Editing a minibinder against primosomal protein N

The target was primosomal protein N from Bacteroidota, and the sequence used may represent a single domain of it.

Target sequence: MKKFVDVIVPLPIANQYTYSLPQEMEEMVQIGCRVVVPFGKKKFYTAIVTNVHYAAPEGYETKDIAEVLDSSPVLLPKQYEFWQWLAEYYLCTLGDVYKAAIPSGMKLESETLVV

Starting minibinder, 94 residues: MIFIFNEYYTPEELEKEQLKELRKVAKKKGLKKEDLKYLEKVIRKIFSKLRKNGGSPEFRRQAEIDIHAIFSFFLKHPKFDKKLRKKIKESLIN

A model of the two together, with the target as the first chain:
């Protein structure tokens, strides 16, 4: 049964996106961990996993996450709840909160992942 | 801002540097003394929690995220009403 992850990307357009979780990464990924995801044309972003589930999203085919960056969560459930509250309080997106709250050195942006 | 978490600095050294930086930024932005005093309290509590948990890399990383939010989000959007202060206490301190 295929697993999916929902992630926060550091972009103001959408709060969360869904990606396919490759089988070889299933034991490494936890809620709150950073992952590298492809987004749009040849761009990669560091995203944070907010959910792991089995429901394929409607309306598009998912891409695989490219890499798992953390062995343990960097965002705890209480912090995620706080970020959701902040987005509502300040009338912005979760992506805006993530972009502001996570140091730039912890967020990868590139046209092509070099590995 | 000069917040860098790594194993070369103690929590005490990092706390001192963050409080120093907060006061510098607060002066530049004209932050009310009450708001500055409140944010100093929040920073001290974050580091107290970090020391209580042994300063492990996991807790250092989480503390870095909370401190960065202060400098990058709250100080950029200063709105320290009663509702926000209560939520910060519930989410970051407790």
């Amino acid at each position: 049964m295929k697993k999916f992850v929902d992630v926060i990307v550091p972009l103001p357009i959408a709060n969360q996106y869904t990606y396919s979780l490759p089988q070889e990464m299933e034991e490494m990924v936890q809620i709150g961990c950073r992952v590298v995801v492809p987004f749009g044309k040849k761009k990669f972003y560091t995203a944070i996993v907010t959910n792991v589930h089995y429901a394929a999203p409607e309306g598009y085919e998912t891409k695989d996450i490219a890499e798992v960056l953390d062995s343990s969560p960097v965002l705890l459930p209480k912090q995620y709840e706080f970020w959701q509250w902040l987005a509502e309080y300040y009338l912005c997106t979760l992506g805006d909160v993530y972009k502001a709250a996570i140091p730039s050195g912890m967020k990868l942006e590139s046209e092509t992942l070099v590995v | 801002m000069i917040f860098i978490f790594n194993e070369y600095y103690t929590p005490e050294e990092l706390e001192k540097e963050q409080l120093k930086e907060l006061r510098k930024v607060a002066k530049k932005k004209g932050l009310k003394k009450e708001d500055l005093k409140y944010l100093e309290k929040v920073i001290r509590k974050i580091f107290s929690k970090l020391r209580k948990n042994g300063g492990s890399p996991e807790f250092r990383r989480q503390a870095e995220i909370d401190i960065h939010a202060i400098f990058s989000f709250f100080l950029k959007h200063p709105k320290f009403d009663k509702k926000l202060r209560k939520k910060i206490k519930e989410s970051l301190i407790n």

The site was largely helical and hydrophobic. It included the target's aromatic F82, W85, Y89 and Y90, an aliphatic patch around V97, A100, A101, I102 and P103, and the polar Q79. The binder faced it with helix 3, helix 4 and the loop between them. Nothing was measured experimentally, and all structures and binding effects were computed predictions. Each candidate was one edit to the current lead, initially the starting design.

1. I65W replaced an isoleucine in binder helix 3 that rested against target V74 and I102. In this model, the edit appeared to leave the binder worse at binding the target. The candidate could not be placed reliably, so there were no new contacts to interpret. Tryptophan may have been too bulky for the space.

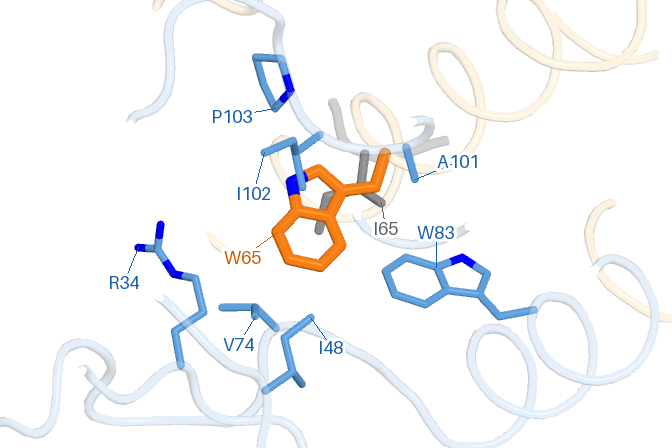
I65W near target V74, W83 and I102, with the old side chain in gray, the new one in orange and target residues in blue. Only one of the repeated predictions is pictured each time, with dashes for its possible hydrogen bonds; the text goes by what most predictions agree on, which may be fewer bonds.

2. A69K changed a helix 3 alanine that touched target A101. When assessed, the candidate was predicted to fall far below the current lead. It too lacked a dependable bound structure. A long, charged side chain probably could not fit where a methyl group had met a nonpolar surface.

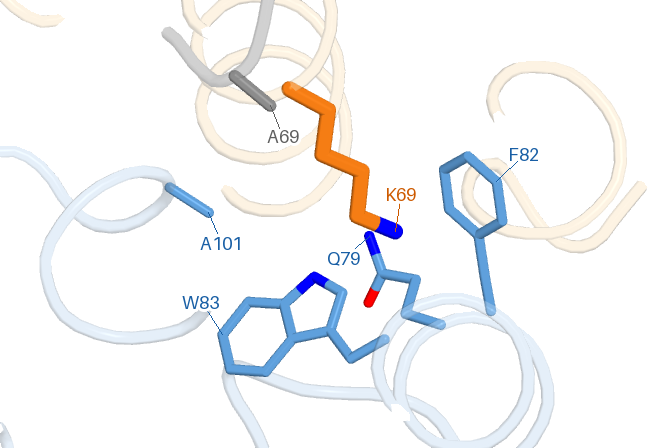
A69K laid onto the earlier design's pose, with target Q79, F82, W83 and A101.

3. H77L altered a histidine in the binder loop that lay against target Y90. Per the calculation, the edit appeared to compromise binding. No trustworthy arrangement of the complex emerged. One possibility was that the target tyrosine preferred a flat, partly polar neighbour to a branched aliphatic one.

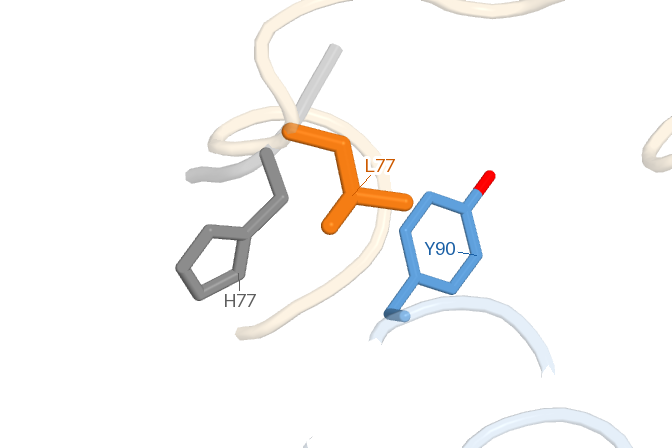
H77L beside target Y90.

4. Q62H exchanged a helix 3 glutamine in contact with target L76. With this edit, affinity was expected to stay about the same, and the starting design remained the current lead. The histidine touched target V74 and L76, hydrogen-bonded to the V74 backbone, and bonded through its own backbone to target Q79. Binder I65 lost target V74 and binder I88 lost target F82, which may have cancelled the gains.

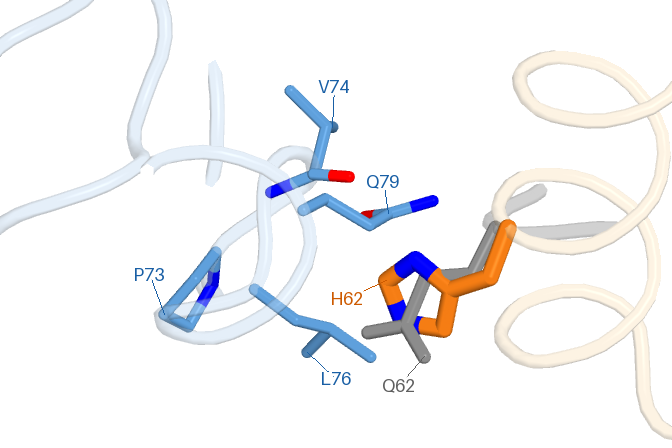
Q62H with target P73, V74, L76 and Q79.

5. H68R replaced a helix 3 histidine that hydrogen-bonded to the target backbone at A100 and A101 and lay against A101, I102 and P103. Taken alone, the variant was predicted to bind more tightly than the current lead, and it was carried forward. Arginine kept contact with target A101 and P103 but gave up I102 and the backbone bonds. Meanwhile, binder Q62 gained hydrogen bonds to target Q79 and the V74 backbone. The benefit may therefore have come from helix 3 settling differently against the target.

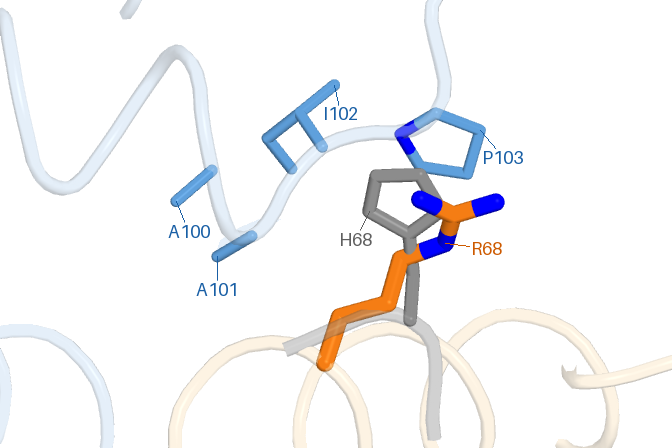
H68R with target A100, A101, I102 and P103.

6. H77L was tried again, now alongside binder R68, with the loop histidine still resting on target Y90. In the model, it appeared to leave the binder poorer at binding than the current lead. This time the leucine could be placed, touching target Y89 and Y90, while binder F73 lost contact with target C92. Wider nonpolar contact apparently did not make up for the histidine's ring or polarity.

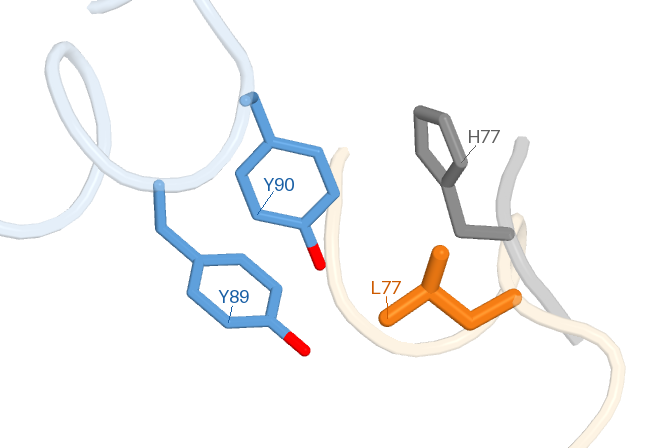
H77L with target Y89 and Y90.

7. F73M changed a helix 3 phenylalanine that contacted target L86, Y90, C92, V97 and A100. On assessment, the candidate outperformed the current lead in predicted binding and took its place. Methionine retained only target Y90, V97 and A100, but binder S72 gained contact with target A100, and the backbones of binder K79 and D81 formed hydrogen bonds to target Y90 and Y89, respectively. A slimmer, flexible hydrophobic side chain may have let the neighbouring loop sit closer.

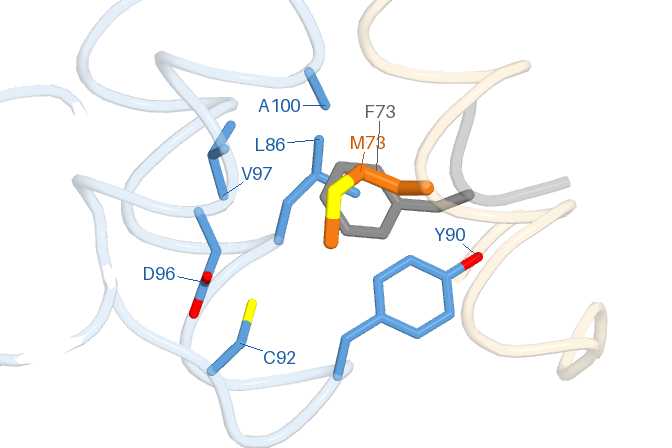
F73M among target L86, Y90, C92, V97 and A100.

8. K79E reversed the charge of a binder loop lysine that leaned on target Y89 and bonded through its backbone to target Y90. According to the calculation, the edit appeared to compromise binding severely. Glutamate held no lasting contact with the target, binder M73 lost target A100, and binder D81 lost its backbone bond to target Y89. Lysine's long aliphatic stem and positive tip suit an aromatic face, so their removal plausibly unseated the loop.

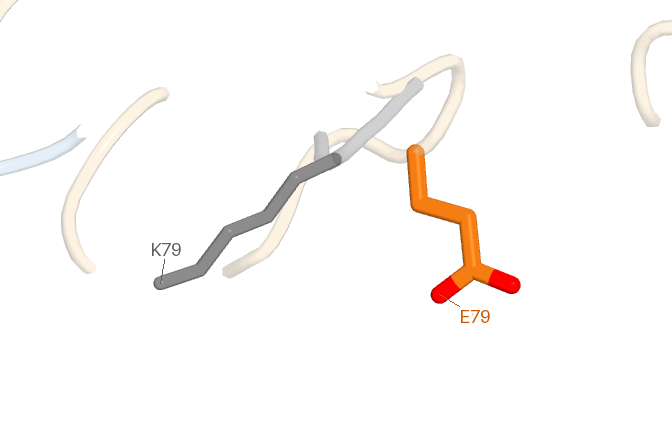
K79E with the old binder laid onto the new pose and no target residue near enough to be drawn.

9. H77Y put tyrosine in place of the binder loop histidine next to target Y90. Affinity was predicted to stay roughly put, so histidine was kept. Tyrosine touched target Y90 and C92, and binder S72 gained a hydrogen bond to the target A100 backbone. Set beside the leucine results, this suggested that the position favored an aromatic ring bearing a polar group, with either ring sufficient.

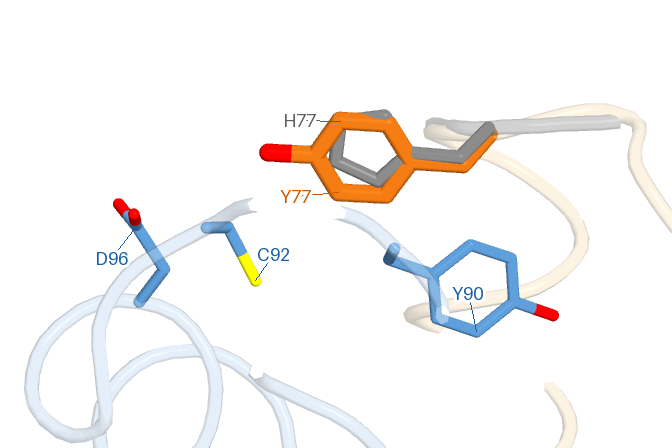
H77Y with target Y90, C92 and D96.

10. S91F replaced a serine in binder helix 4 that touched target F82. Taken alone, this edit was modelled as binding more tightly than the current lead, and it joined H68R and F73M. Phenylalanine reached target K78 and Q79 as well as F82, and binder K83 picked up target Y89. The broader packing probably outweighed two losses, the backbone bond from binder D81 to target Y89 and a salt bridge from binder K87 to target E81.

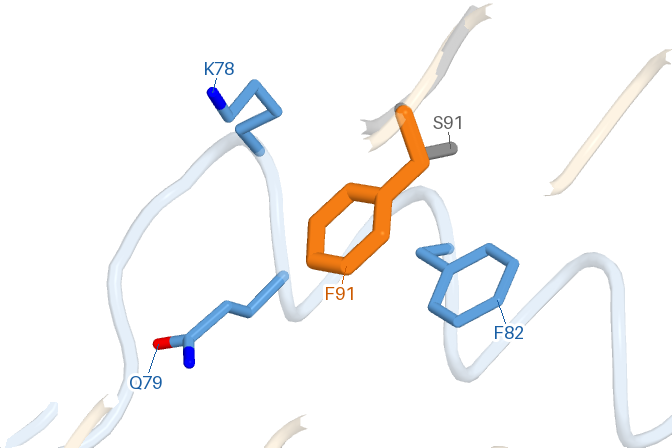
S91F with target K78, Q79 and F82.

11. L84F enlarged a helix 4 leucine seated against target W85 and Y89. In this model, the edit appeared to make the binder weaker than the current lead. The ring kept both partners and added target Y90, but binder M73 lost target V97 and binder K79 lost its backbone bond to Y90. The extra bulk may have pushed these neighbours out of position.

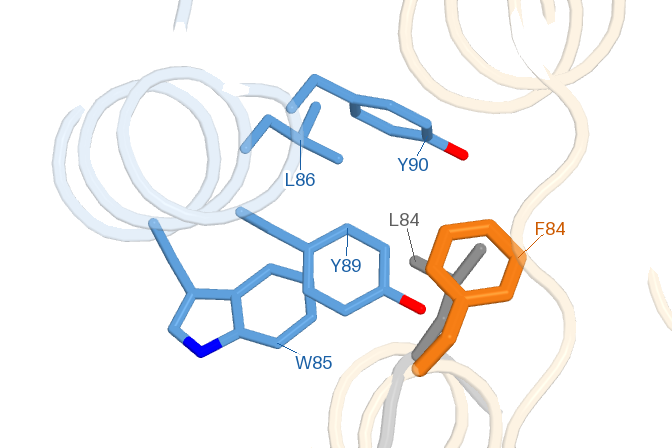
L84F with target W85, L86, Y89 and Y90.

12. I88V shortened a helix 4 isoleucine that contacted target F82. Once assessed, the candidate was predicted to perform much like the current lead, and it was not adopted. Valine still reached target F82, with no contact changes elsewhere. Isoleucine's additional carbon seemed to contribute little here.

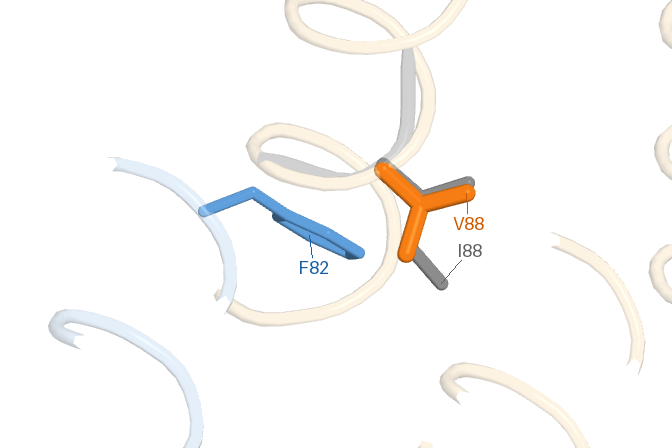
I88V beside target F82.

13. K87A cut back a helix 4 lysine lying along target F82 and W85. Per the run, predicted binding was badly compromised. The candidate had no reliable placement on the target. Alanine presumably could not cover the two aromatic rings as the long lysine chain had, a reminder that a charged residue can also supply nonpolar packing.

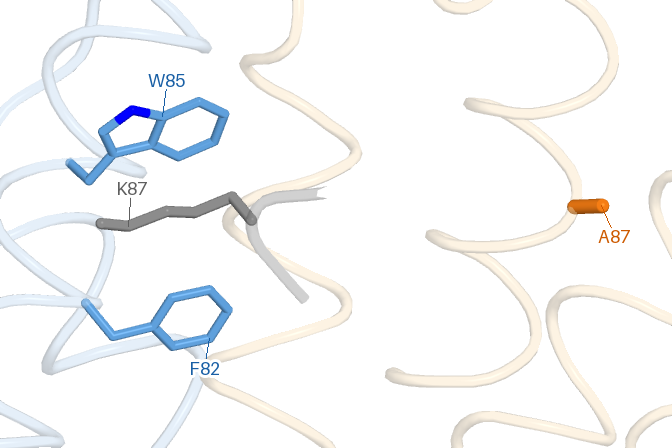
K87A laid onto the earlier design's pose, with target F82 and W85.

14. F91Q exchanged the helix 4 phenylalanine that spanned target K78, Q79 and F82. With this edit, affinity was expected to decrease, and phenylalanine stayed. Glutamine touched only target F82, as serine had, although binder I65 gained target W83. Both polar residues thus trailed phenylalanine, suggesting that a large hydrophobic surface mattered at this position.

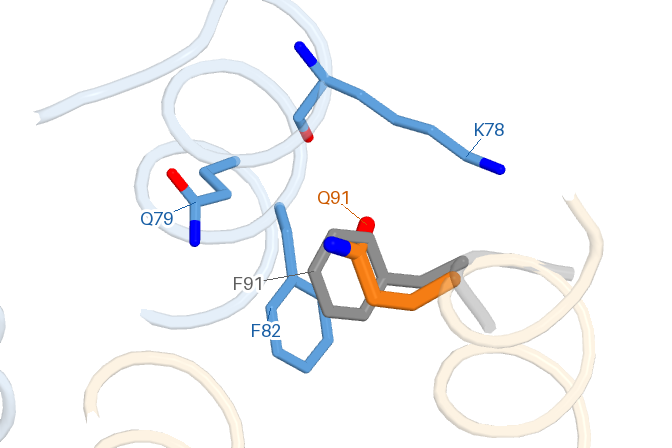
F91Q with target K78, Q79 and F82.

15. D81W replaced a binder loop aspartate that both touched and hydrogen-bonded to target Y89. On its own, the edit was predicted to give far looser binding than the current lead. Tryptophan found no stable partner on the target. Binder K79 lost its contacts with target Y89 and Y90, and binder L84 lost Y89, while binder M73 gained target L86. The aspartate had probably helped hold the whole loop against the tyrosines.

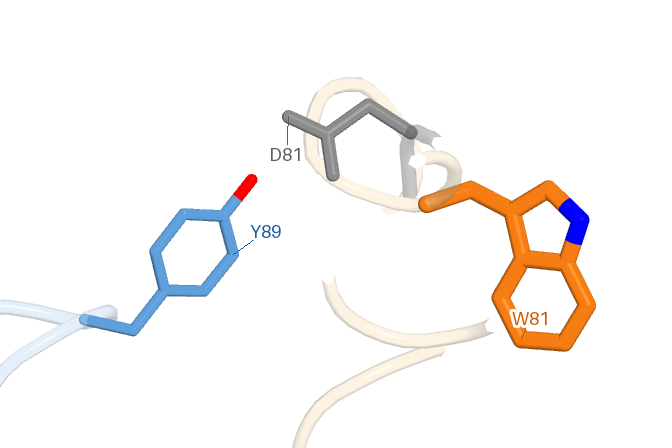
D81W near target Y89.

16. D81I substituted isoleucine for the same binder aspartate, the hydrogen-bonding partner of target Y89. In the model, this appeared to leave the binder much worse at binding than the current lead. Isoleucine made no persistent target contact, and binder K79 and L84 suffered the same losses as with tryptophan. New contacts from binder M73 to target L86 and binder F80 to target Y89 did not compensate. Similar results from hydrophobic residues of different sizes pointed to the missing carboxylate more than to bulk alone.

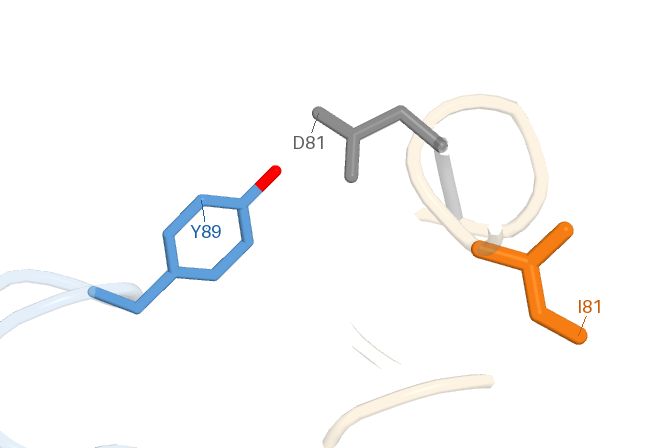
D81I near target Y89.

17. E58Q removed the charge from a helix 3 glutamate that had no consistent contact with the target. When assessed, the candidate about matched the current lead in computed binding, and the edit was not retained. Glutamine likewise stayed unengaged, though binder I65 gained target M106. The position probably lay too far outside the interface for its charge to matter much.

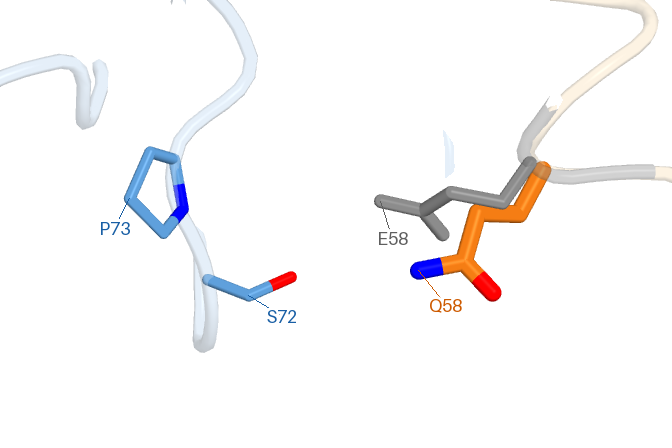
E58Q with target S72 and P73.

The best design overall was candidate 10, which carried H68R, F73M and S91F. It was predicted to bind far better than the starting design, and its interface was modelled with confidence.

Final sequence: MIFIFNEYYTPEELEKEQLKELRKVAKKKGLKKEDLKYLEKVIRKIFSKLRKNGGSPEFRRQAEIDIRAIFSMFLKHPKFDKKLRKKIKEFLIN

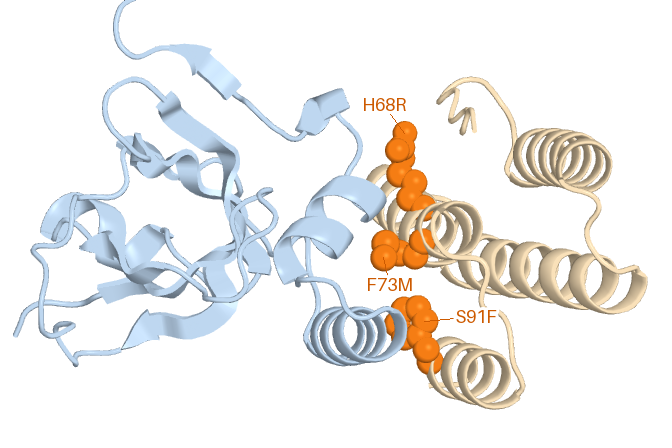
The whole final complex, with the target in pale blue, the binder in pale orange and the side chains from H68R, F73M and S91F as orange spheres.

The predictions favored a binder that covered the target's aliphatic patch with helix 3 and its aromatic residues with the loop and helix 4. On binder helix 3, they favored a moderately sized aliphatic residue at 65 against target I102, arginine at 68 against target A101 and P103, a small residue at 69, and flexible methionine at 73 against target Y90, V97 and A100. Binder Q62 and D66 supplied hydrogen bonds to target Q79, although D66 was never edited.

In the binder loop, the predictions favored a polar aromatic ring at 77, lysine at 79 and aspartate at 81, which together engaged target Y89 and Y90. On helix 4, they favored leucine at 84, a long lysine at 87 across target F82 and W85, and phenylalanine at 91 over target K78, Q79 and F82. Binder positions 58, 62 and 88 tolerated the mild edits tried.

The largest predicted penalties came from lysine at binder position 69, glutamate at 79, hydrophobic residues at 81 and alanine at 87. The predictions also argued against bulky rings at 65 and 84, leucine at 77 and polar residues at 91. Added contacts alone were a poor guide, and the favored side chains seemed to be those that let their neighbours stay seated on the target.